Designing a nanobody against a cyanobacterial DUF4160 protein

The starting design was a 116-residue nanobody that sat along a helix of its target, a DUF4160 domain-containing protein from Cyanobacteriota. All structures and binding outcomes here were computed, and none was checked by experiment.

Target sequence: MVKVAAFSVAGLTLSFRSRDHPPPHFHVHKLGWWEIRVFIDATVAENKLSYAYKFPKSLPRNFRGLTSDEERLLLIRVLEYREILLAEWMQKVCPSEDVQ

Starting nanobody: QVQLVESGGGLVQPGGRLRLSCAASGFTSPPPAMQWYRQSPGTERELVAAIYTEIGKTDYGDSVKGRFTISRDNAKTTVYLEMNSLKPEDTATYYCSAIKSLRRYWGRGTQVTVSS

Predicted starting complex, target first:
């Protein structure tokens, strides 16, 4: 796993996974609580955080996912840093692309 | 329209120094990431250094770490590679690369030869 360089959020770990698959995404981990994948292009296109939880079958009955504040903050950061996030994904996840 | 133009290559003695430049033009806004790669005949192209231009974060290949420095001039969309303590093994064609909008662009390269 490689740390996201574009931005950080206190209490959250943001990372790319090498050899992950399209569409471009990064992982957000709140230690001891949840992990999500955040989809960069879909978030920008929808102007709304596009994400999925990693292990839904292990969710407890009283599970509390992202707060509204966390969701809003992540949305704002993805919109602000979209170009850097996409470049990191290209370099760190899928590095061998040529352009004619 | 997009062009990456490298300069500053040449012949230098072992232990010497060189500074490479890469001027990016034709982008509507500065590319968020730029890199230096190198390739010797018979080998694969390898990453030398990368910079994420807005945030200034850098990465280096293991064989050049501590000897080479990537930097940028944000006003001119130019990146540099400061190469110190050059070794014969650093002899290669050095290529500038940029990433924008999920596309990678390449320059034509500049030759660096480290030899007595």

Residues are numbered sequentially along each chain, not by an antibody scheme. In CDR1, Pro32 rested on target Glu83, Ile84 and Ala87, and Gln35 hydrogen-bonded to target Gln91. In CDR2, Tyr52 lay against target Glu88, Gln91 and Lys92, while Ile55 and Lys57 reached target Ala5. In CDR3, Ile99 and Leu102 covered a largely nonpolar patch around target Met90, and Arg104 hydrogen-bonded to target Gln91. Framework Trp106 made a hydrogen bond to target Asp98. Each variant was built on the best design so far, called the baseline, and compared with it.

1. The first variant changed proline 32 to asparagine and isoleucine 99 to tryptophan. Pro32 had touched target Glu83, Ile84 and Ala87, and Ile99 target Ala87, Met90 and Gln91. The variant scored far below the baseline and could not be placed reliably on the target. Tryptophan may have been too bulky, or asparagine too polar, but their effects were not separated.

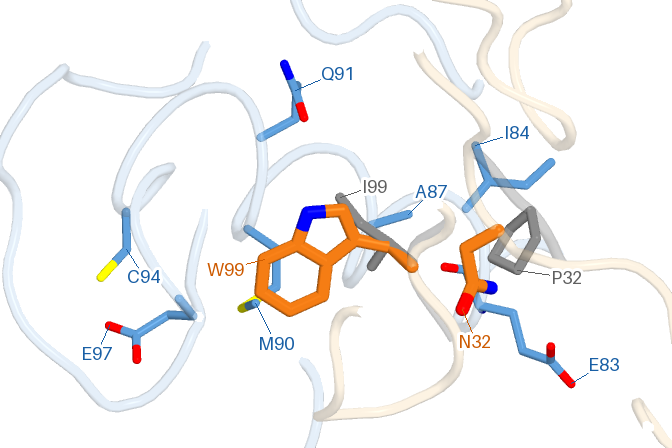
Proline 32 to asparagine and isoleucine 99 to tryptophan, laid onto the earlier pose, with old side chains gray, new ones orange, and target residues including Ile84, Ala87 and Met90 blue. Dashes in these pictures mark polar contacts in a single prediction; the discussion ignores those that don't recur across predictions.

2. Glutamine 35 to arginine replaced a CDR1 residue that lay against target Gln91 and hydrogen-bonded to it. Predicted affinity fell sharply, and no dependable binding mode emerged. The longer, charged side chain presumably fitted poorly among the binder residues then around it.

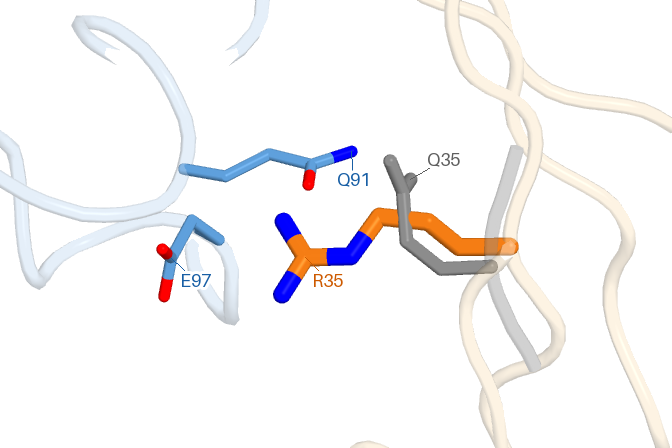
Glutamine 35 to arginine, with target Gln91 and Glu97.

3. Isoleucine 99 to valine removed one carbon from the CDR3 side chain covering target Ala87, Met90 and Gln91. This variant was expected to be a weaker binder. Valine still met target Ala87 and Met90 but no longer reached Gln91, and that lost packing probably mattered in this setting.

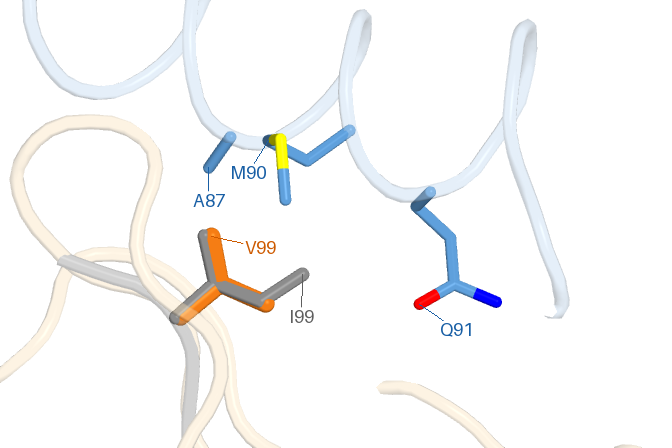
Isoleucine 99 to valine, with target Ala87, Met90 and Gln91.

4. Leucine 102 to isoleucine was paired with arginine 104 to isoleucine. Leu102 had nestled against target Pro24, Leu86 and Met90, and Arg104 had hydrogen-bonded to target Gln91. The pair was predicted to be very damaging, leaving the nanobody's position uncertain. Isoleucine branches closer to the backbone than leucine and lacks arginine's hydrogen-bonding group, so either edit could have been responsible.

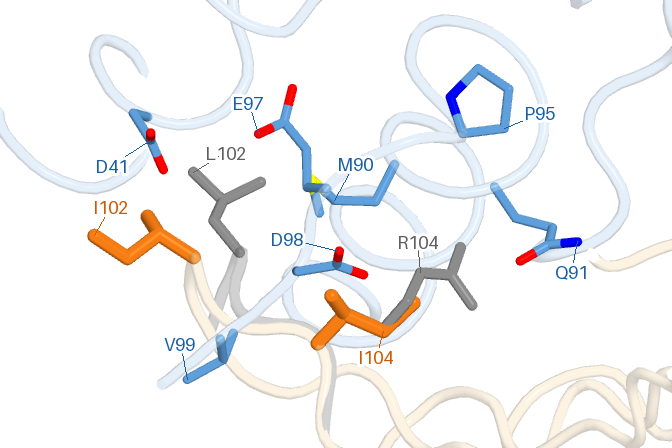
Leucine 102 to isoleucine and arginine 104 to isoleucine, laid onto the earlier pose near target Met90, Gln91 and Glu97.

5. Leucine 102 to glutamate and arginine 104 to lysine altered the same contacts, the leucine's with target Pro24, Leu86 and Met90 and the arginine's with target Gln91. The result scored far below the baseline, with no trustworthy model of the complex. Burying a charge on a nonpolar patch was probably costly, although lysine's shorter reach may also have counted.

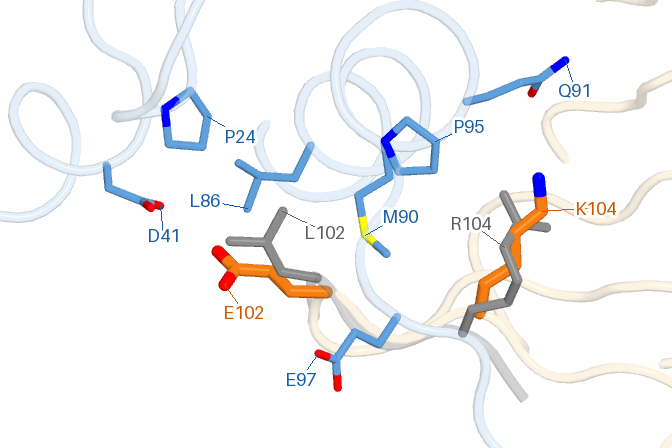
Leucine 102 to glutamate and arginine 104 to lysine, near target Pro24, Leu86, Met90 and Gln91.

6. Serine 101 to glutamate changed a CDR3 residue that had no consistent contact with the target. Predicted affinity rose, and this variant became the baseline. Glu101 formed a salt bridge with target Arg82. It also came close to the like charge of target Glu83, but the attraction apparently outweighed the repulsion.

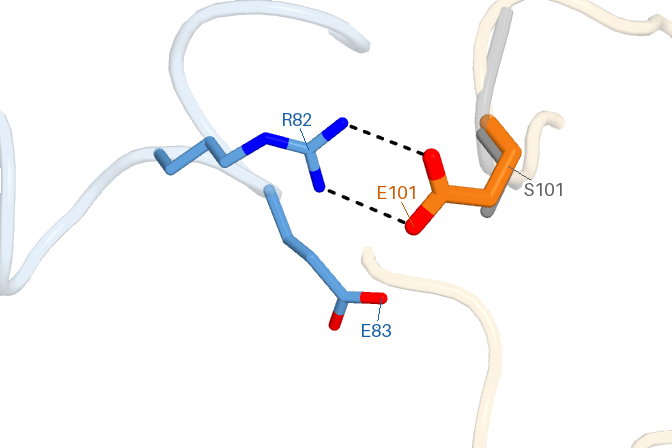
Serine 101 to glutamate, with target Arg82 and Glu83.

7. With Glu101 in place, glutamine 35 to arginine was combined with threonine 53 to leucine. Gln35 had rested on target Gln91, while Thr53 in CDR2 had made no lasting contact. The variant was expected to be a much weaker binder and found no convincing placement. Arginine's earlier showing made it the likelier cause, though the leucine was never tested alone.

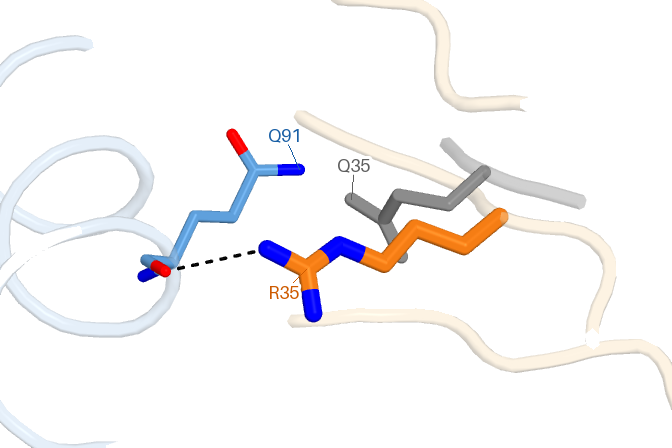
Glutamine 35 to arginine, beside target Gln91.

8. Isoleucine 99 to valine came with lysine 100 to arginine. In the baseline, Ile99 touched target Ala87, Met90 and Gln91, and Lys100 formed a salt bridge with target Glu83. The variant scored below the baseline. Arginine preserved the salt bridge, while valine again lost touch with target Gln91, which suggested the same packing cost as in variant 3.

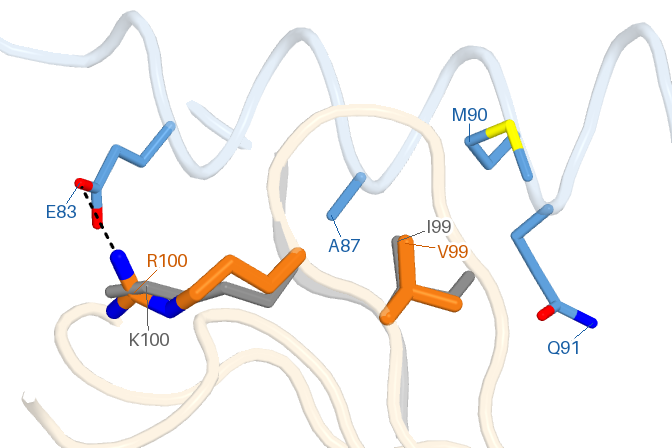
Isoleucine 99 to valine and lysine 100 to arginine, with target Glu83, Ala87, Met90 and Gln91.

9. Leucine 102 to isoleucine was joined by arginine 104 to histidine. Leu102 had covered target Pro24, Leu86 and Met90, while Arg104 had hydrogen-bonded to target Gln91 and touched target Ser96. Predicted affinity fell steeply, and the new contacts could not be assigned with confidence. The altered branching at 102 may have hurt, as may the shorter, mostly uncharged histidine.

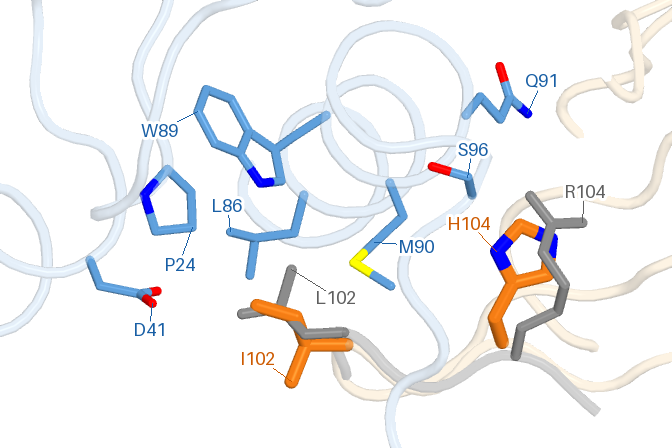
Leucine 102 to isoleucine and arginine 104 to histidine, near target Leu86, Met90, Gln91 and Ser96.

10. Glutamine 35 to arginine was made alone on the Glu101 baseline, where the glutamine leaned on target Gln91. The edit was predicted to be severely damaging, and the complex had no reliable arrangement. Arginine was therefore enough to produce a large drop without the leucine of variant 7.

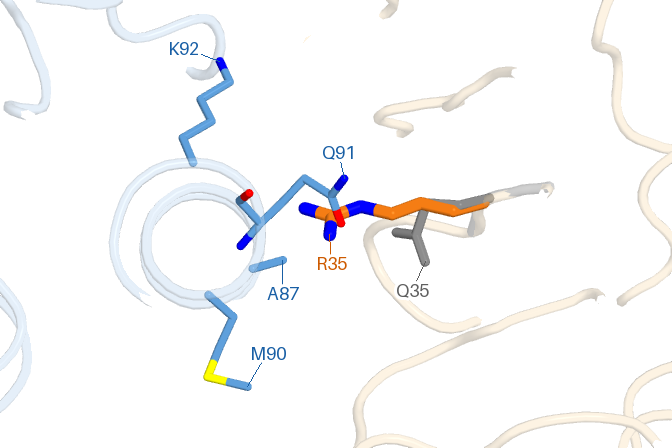
Glutamine 35 to arginine, laid onto the earlier pose with target Ala87, Met90, Gln91 and Lys92.

11. Leucine 102 to phenylalanine put an aromatic ring where leucine had met target Pro24, Leu86 and Met90. It scored far below the baseline. The ring touched the same residues, but binder Glu101 lost its salt bridge with target Arg82 and its closeness to target Glu83. The added bulk probably shifted CDR3, showing how an edit can keep its own contacts while disturbing a neighbour's.

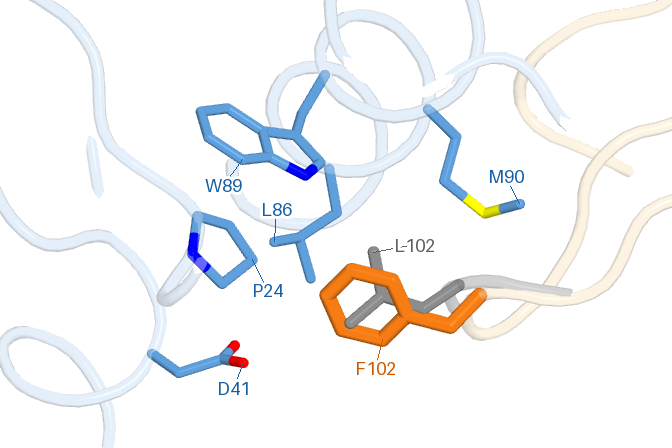
Leucine 102 to phenylalanine, with target Pro24, Asp41, Leu86, Trp89 and Met90.

12. Serine 29 to threonine accompanied glutamate 54 to asparagine. Ser29 had only grazed target Glu83, and Glu54 had lain against target Ile84. The edits were predicted to be tolerated, scoring about level with the baseline, and were not carried forward. Both contacts persisted, suggesting that the charge at position 54 mattered little.

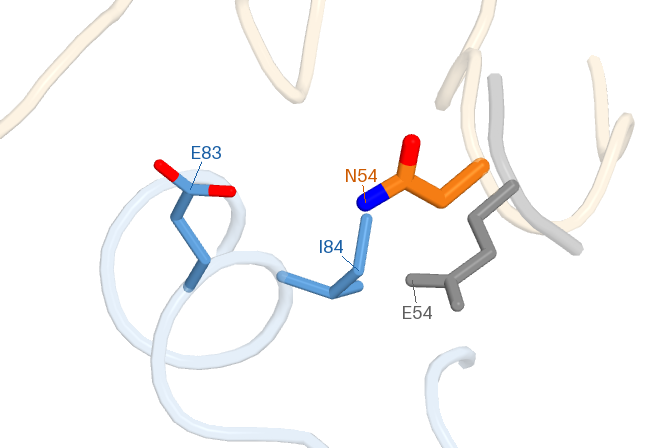
Glutamate 54 to asparagine, with target Glu83 and Ile84.

13. Serine 29 to leucine was made with tyrosine 52 to phenylalanine. Ser29 had brushed target Glu83, and Tyr52 had rested on target Glu88 and Lys92. Predicted affinity fell. Leu29 made no stable contact, Phe52 added target Ala87 and Gln91 to the ring's partners, and binder Lys100 gained packing against target Glu83. These contacts did not explain the decline.

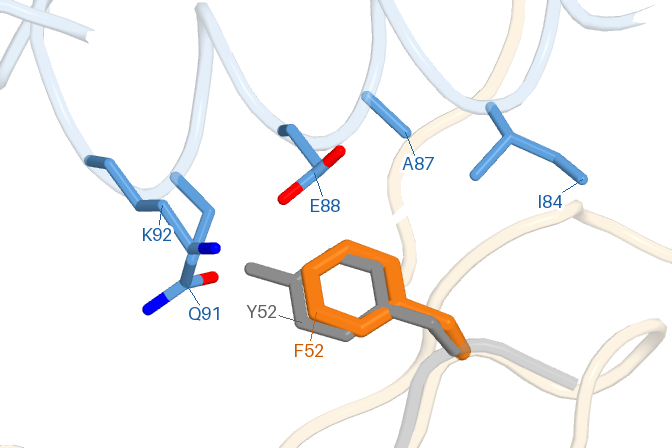
Tyrosine 52 to phenylalanine, near target Ala87, Glu88, Gln91 and Lys92.

14. Serine 29 to histidine and proline 32 to valine both lay in CDR1. The serine had skimmed target Glu83, and the proline had sat on target Glu83, Ile84 and Ala87. A far weaker binder was expected, with no well-defined position on the target. Proline's rigid ring may have held the loop in shape, but an effect of the histidine could not be excluded.

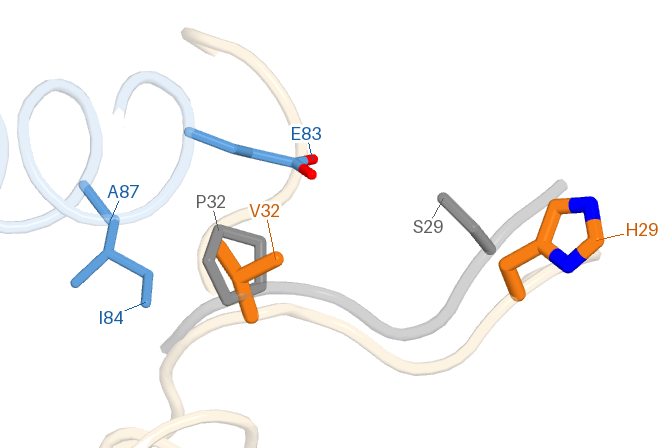
Serine 29 to histidine and proline 32 to valine, with target Glu83, Ile84 and Ala87.

15. Alanine 33 to leucine was combined with glutamine 35 to arginine. Ala33 had scarcely reached target Ala87, and Gln35 had rested on target Gln91. The variant scored above the baseline and replaced it. Leu33 packed against target Ala87 and Gln91, and Arg35 hydrogen-bonded to that glutamine. Binder Arg104 gained packing on target Met90 and hydrogen bonds to the backbone of target Met90 and Cys94. In exchange, binder Tyr37 lost a hydrogen bond to target Gln91, and binder Tyr52 and Glu54 left target Lys92 and Ile84, respectively. Since Arg35 had always fared badly alongside Ala33, the leucine probably adjusted the fit to accommodate it. Leu33 was not tested alone, so the gain belonged to the pair.

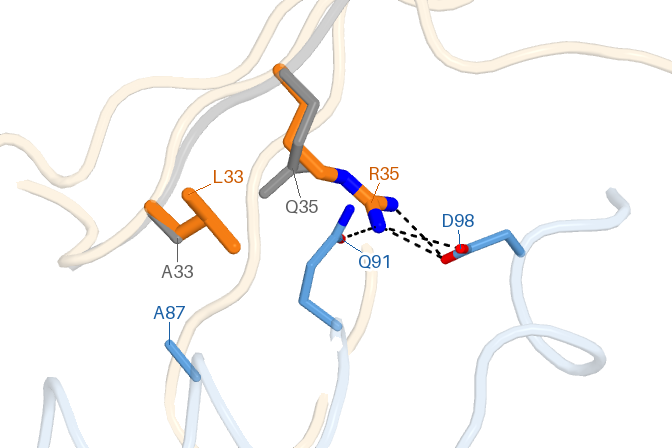
Alanine 33 to leucine and glutamine 35 to arginine, with target Ala87, Gln91 and Asp98.

16. Serine 29 to arginine came with leucine 33 to phenylalanine. Ser29 had lightly touched target Glu83, and Leu33 had covered target Ala87 and Gln91. The combination was predicted to be highly damaging and yielded no credible complex. The ring may have been too large for the space against the helix, though the new charge at 29 could have contributed.

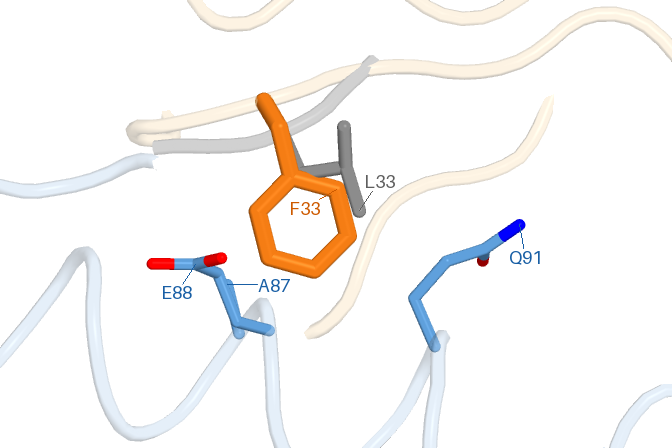
Leucine 33 to phenylalanine, laid onto the earlier pose with target Ala87, Glu88 and Gln91.

17. Serine 29 to alanine was paired with arginine 104 to methionine. Ser29 had only grazed target Glu83. Arg104 had hydrogen-bonded to the target backbone at Met90, Cys94 and Glu97, packed against target Met90 and Glu97, and formed salt bridges with target Glu97 and Asp98. Predicted affinity fell a long way, and the binding mode became uncertain. Methionine cannot supply arginine's charge or hydrogen-bond donors, which made it the likelier cause.

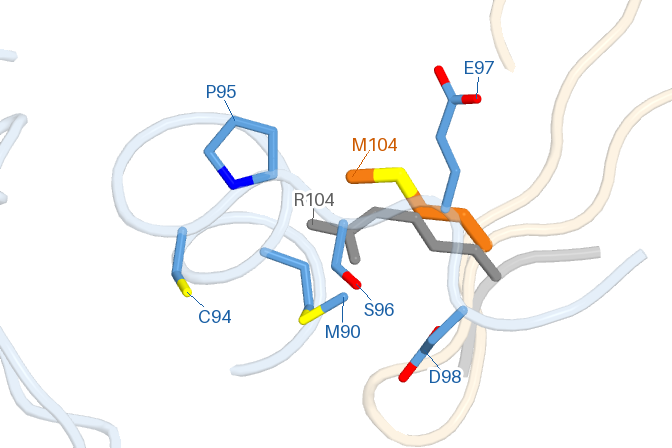
Arginine 104 to methionine, near target Met90, Cys94, Glu97 and Asp98.

18. Leucine 102 to phenylalanine was made with arginine 104 to phenylalanine. Leu102 had touched target Pro24, Leu86 and Met90, while Arg104 had engaged the target's backbone and its acidic Glu97 and Asp98. The variant scored far below the baseline and could not be positioned with confidence. It plausibly combined the crowding inferred in variant 11 with the loss of arginine's polar contacts.

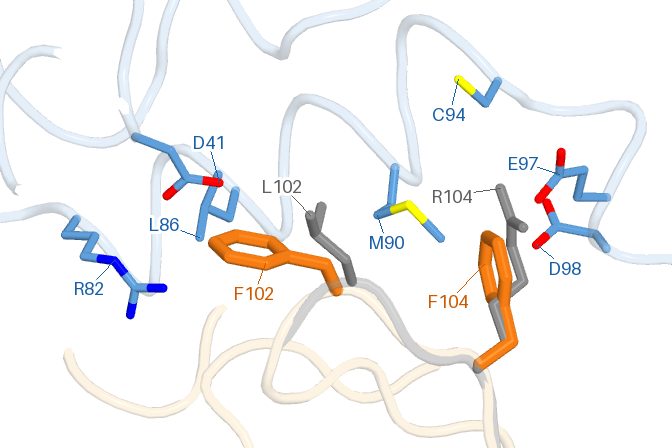
Leucine 102 to phenylalanine and arginine 104 to phenylalanine, laid onto the earlier pose near target Leu86, Met90, Glu97 and Asp98.

19. Lysine 57 to glutamate accompanied isoleucine 99 to valine. Lys57 had touched target Ala5, and Ile99 target Ala87, Met90 and Gln91. The pair was predicted to be advantageous and was kept. Glu57 stayed on target Ala5, the valine again gave up target Gln91, and binder Tyr52 gained contact with target Ala87. Binder Leu33, now covering target Gln91, may have made the smaller valine affordable, or the charge reversal at 57 may have offset its cost. Neither edit was isolated on this baseline.

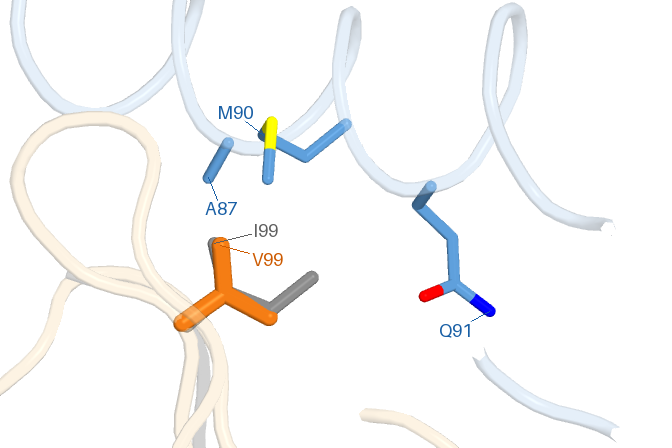
Isoleucine 99 to valine, beside target Ala87, Met90 and Gln91.

The best design overall was variant 19, which scored far above the start and had a confidently predicted interface. It carried alanine 33 to leucine, glutamine 35 to arginine, lysine 57 to glutamate, isoleucine 99 to valine and serine 101 to glutamate.

Final nanobody: QVQLVESGGGLVQPGGRLRLSCAASGFTSPPPLMRWYRQSPGTERELVAAIYTEIGETDYGDSVKGRFTISRDNAKTTVYLEMNSLKPEDTATYYCSAVKELRRYWGRGTQVTVSS

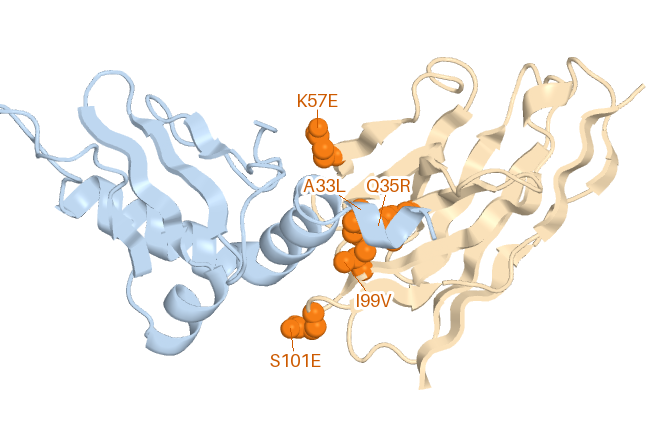
The whole final complex, with the target pale blue, the binder pale orange and the side chains that differ from the start as orange spheres.

Against this target, the predictions favored nonpolar side chains of moderate size along the helix. Binder Pro32 sat by target Ile84 and Ala87, binder Leu33 on target Ala87 and Gln91, binder Val99 on target Ala87 and Met90, and binder Leu102 on target Pro24, Leu86 and Met90. Binder Tyr52 and Ile55 extended this packing.

Around that core, they favored complementary charges. Binder Glu101 paired with target Arg82, the only gain traced to a single edit, and binder Lys100 paired with target Glu83. Binder Arg104 reached target Glu97, Asp98 and the nearby backbone, while binder Arg35 engaged target Gln91 and Asp98, with framework Tyr37 and Arg45 also holding that aspartate. Some preferences were conditional: arginine at 35 was favored only with Leu33, and valine at 99 only with Glu57 in a binder already carrying Leu33 and Arg35.

The predictions argued against phenylalanine at binder position 102. Every other variant that replaced Leu102, Arg104 or Pro32, or put an aromatic ring at 33 or 99, also scored far lower, although those edits all came in pairs. Conservative edits at binder positions 29 and 54 were predicted to be tolerated but brought no gain.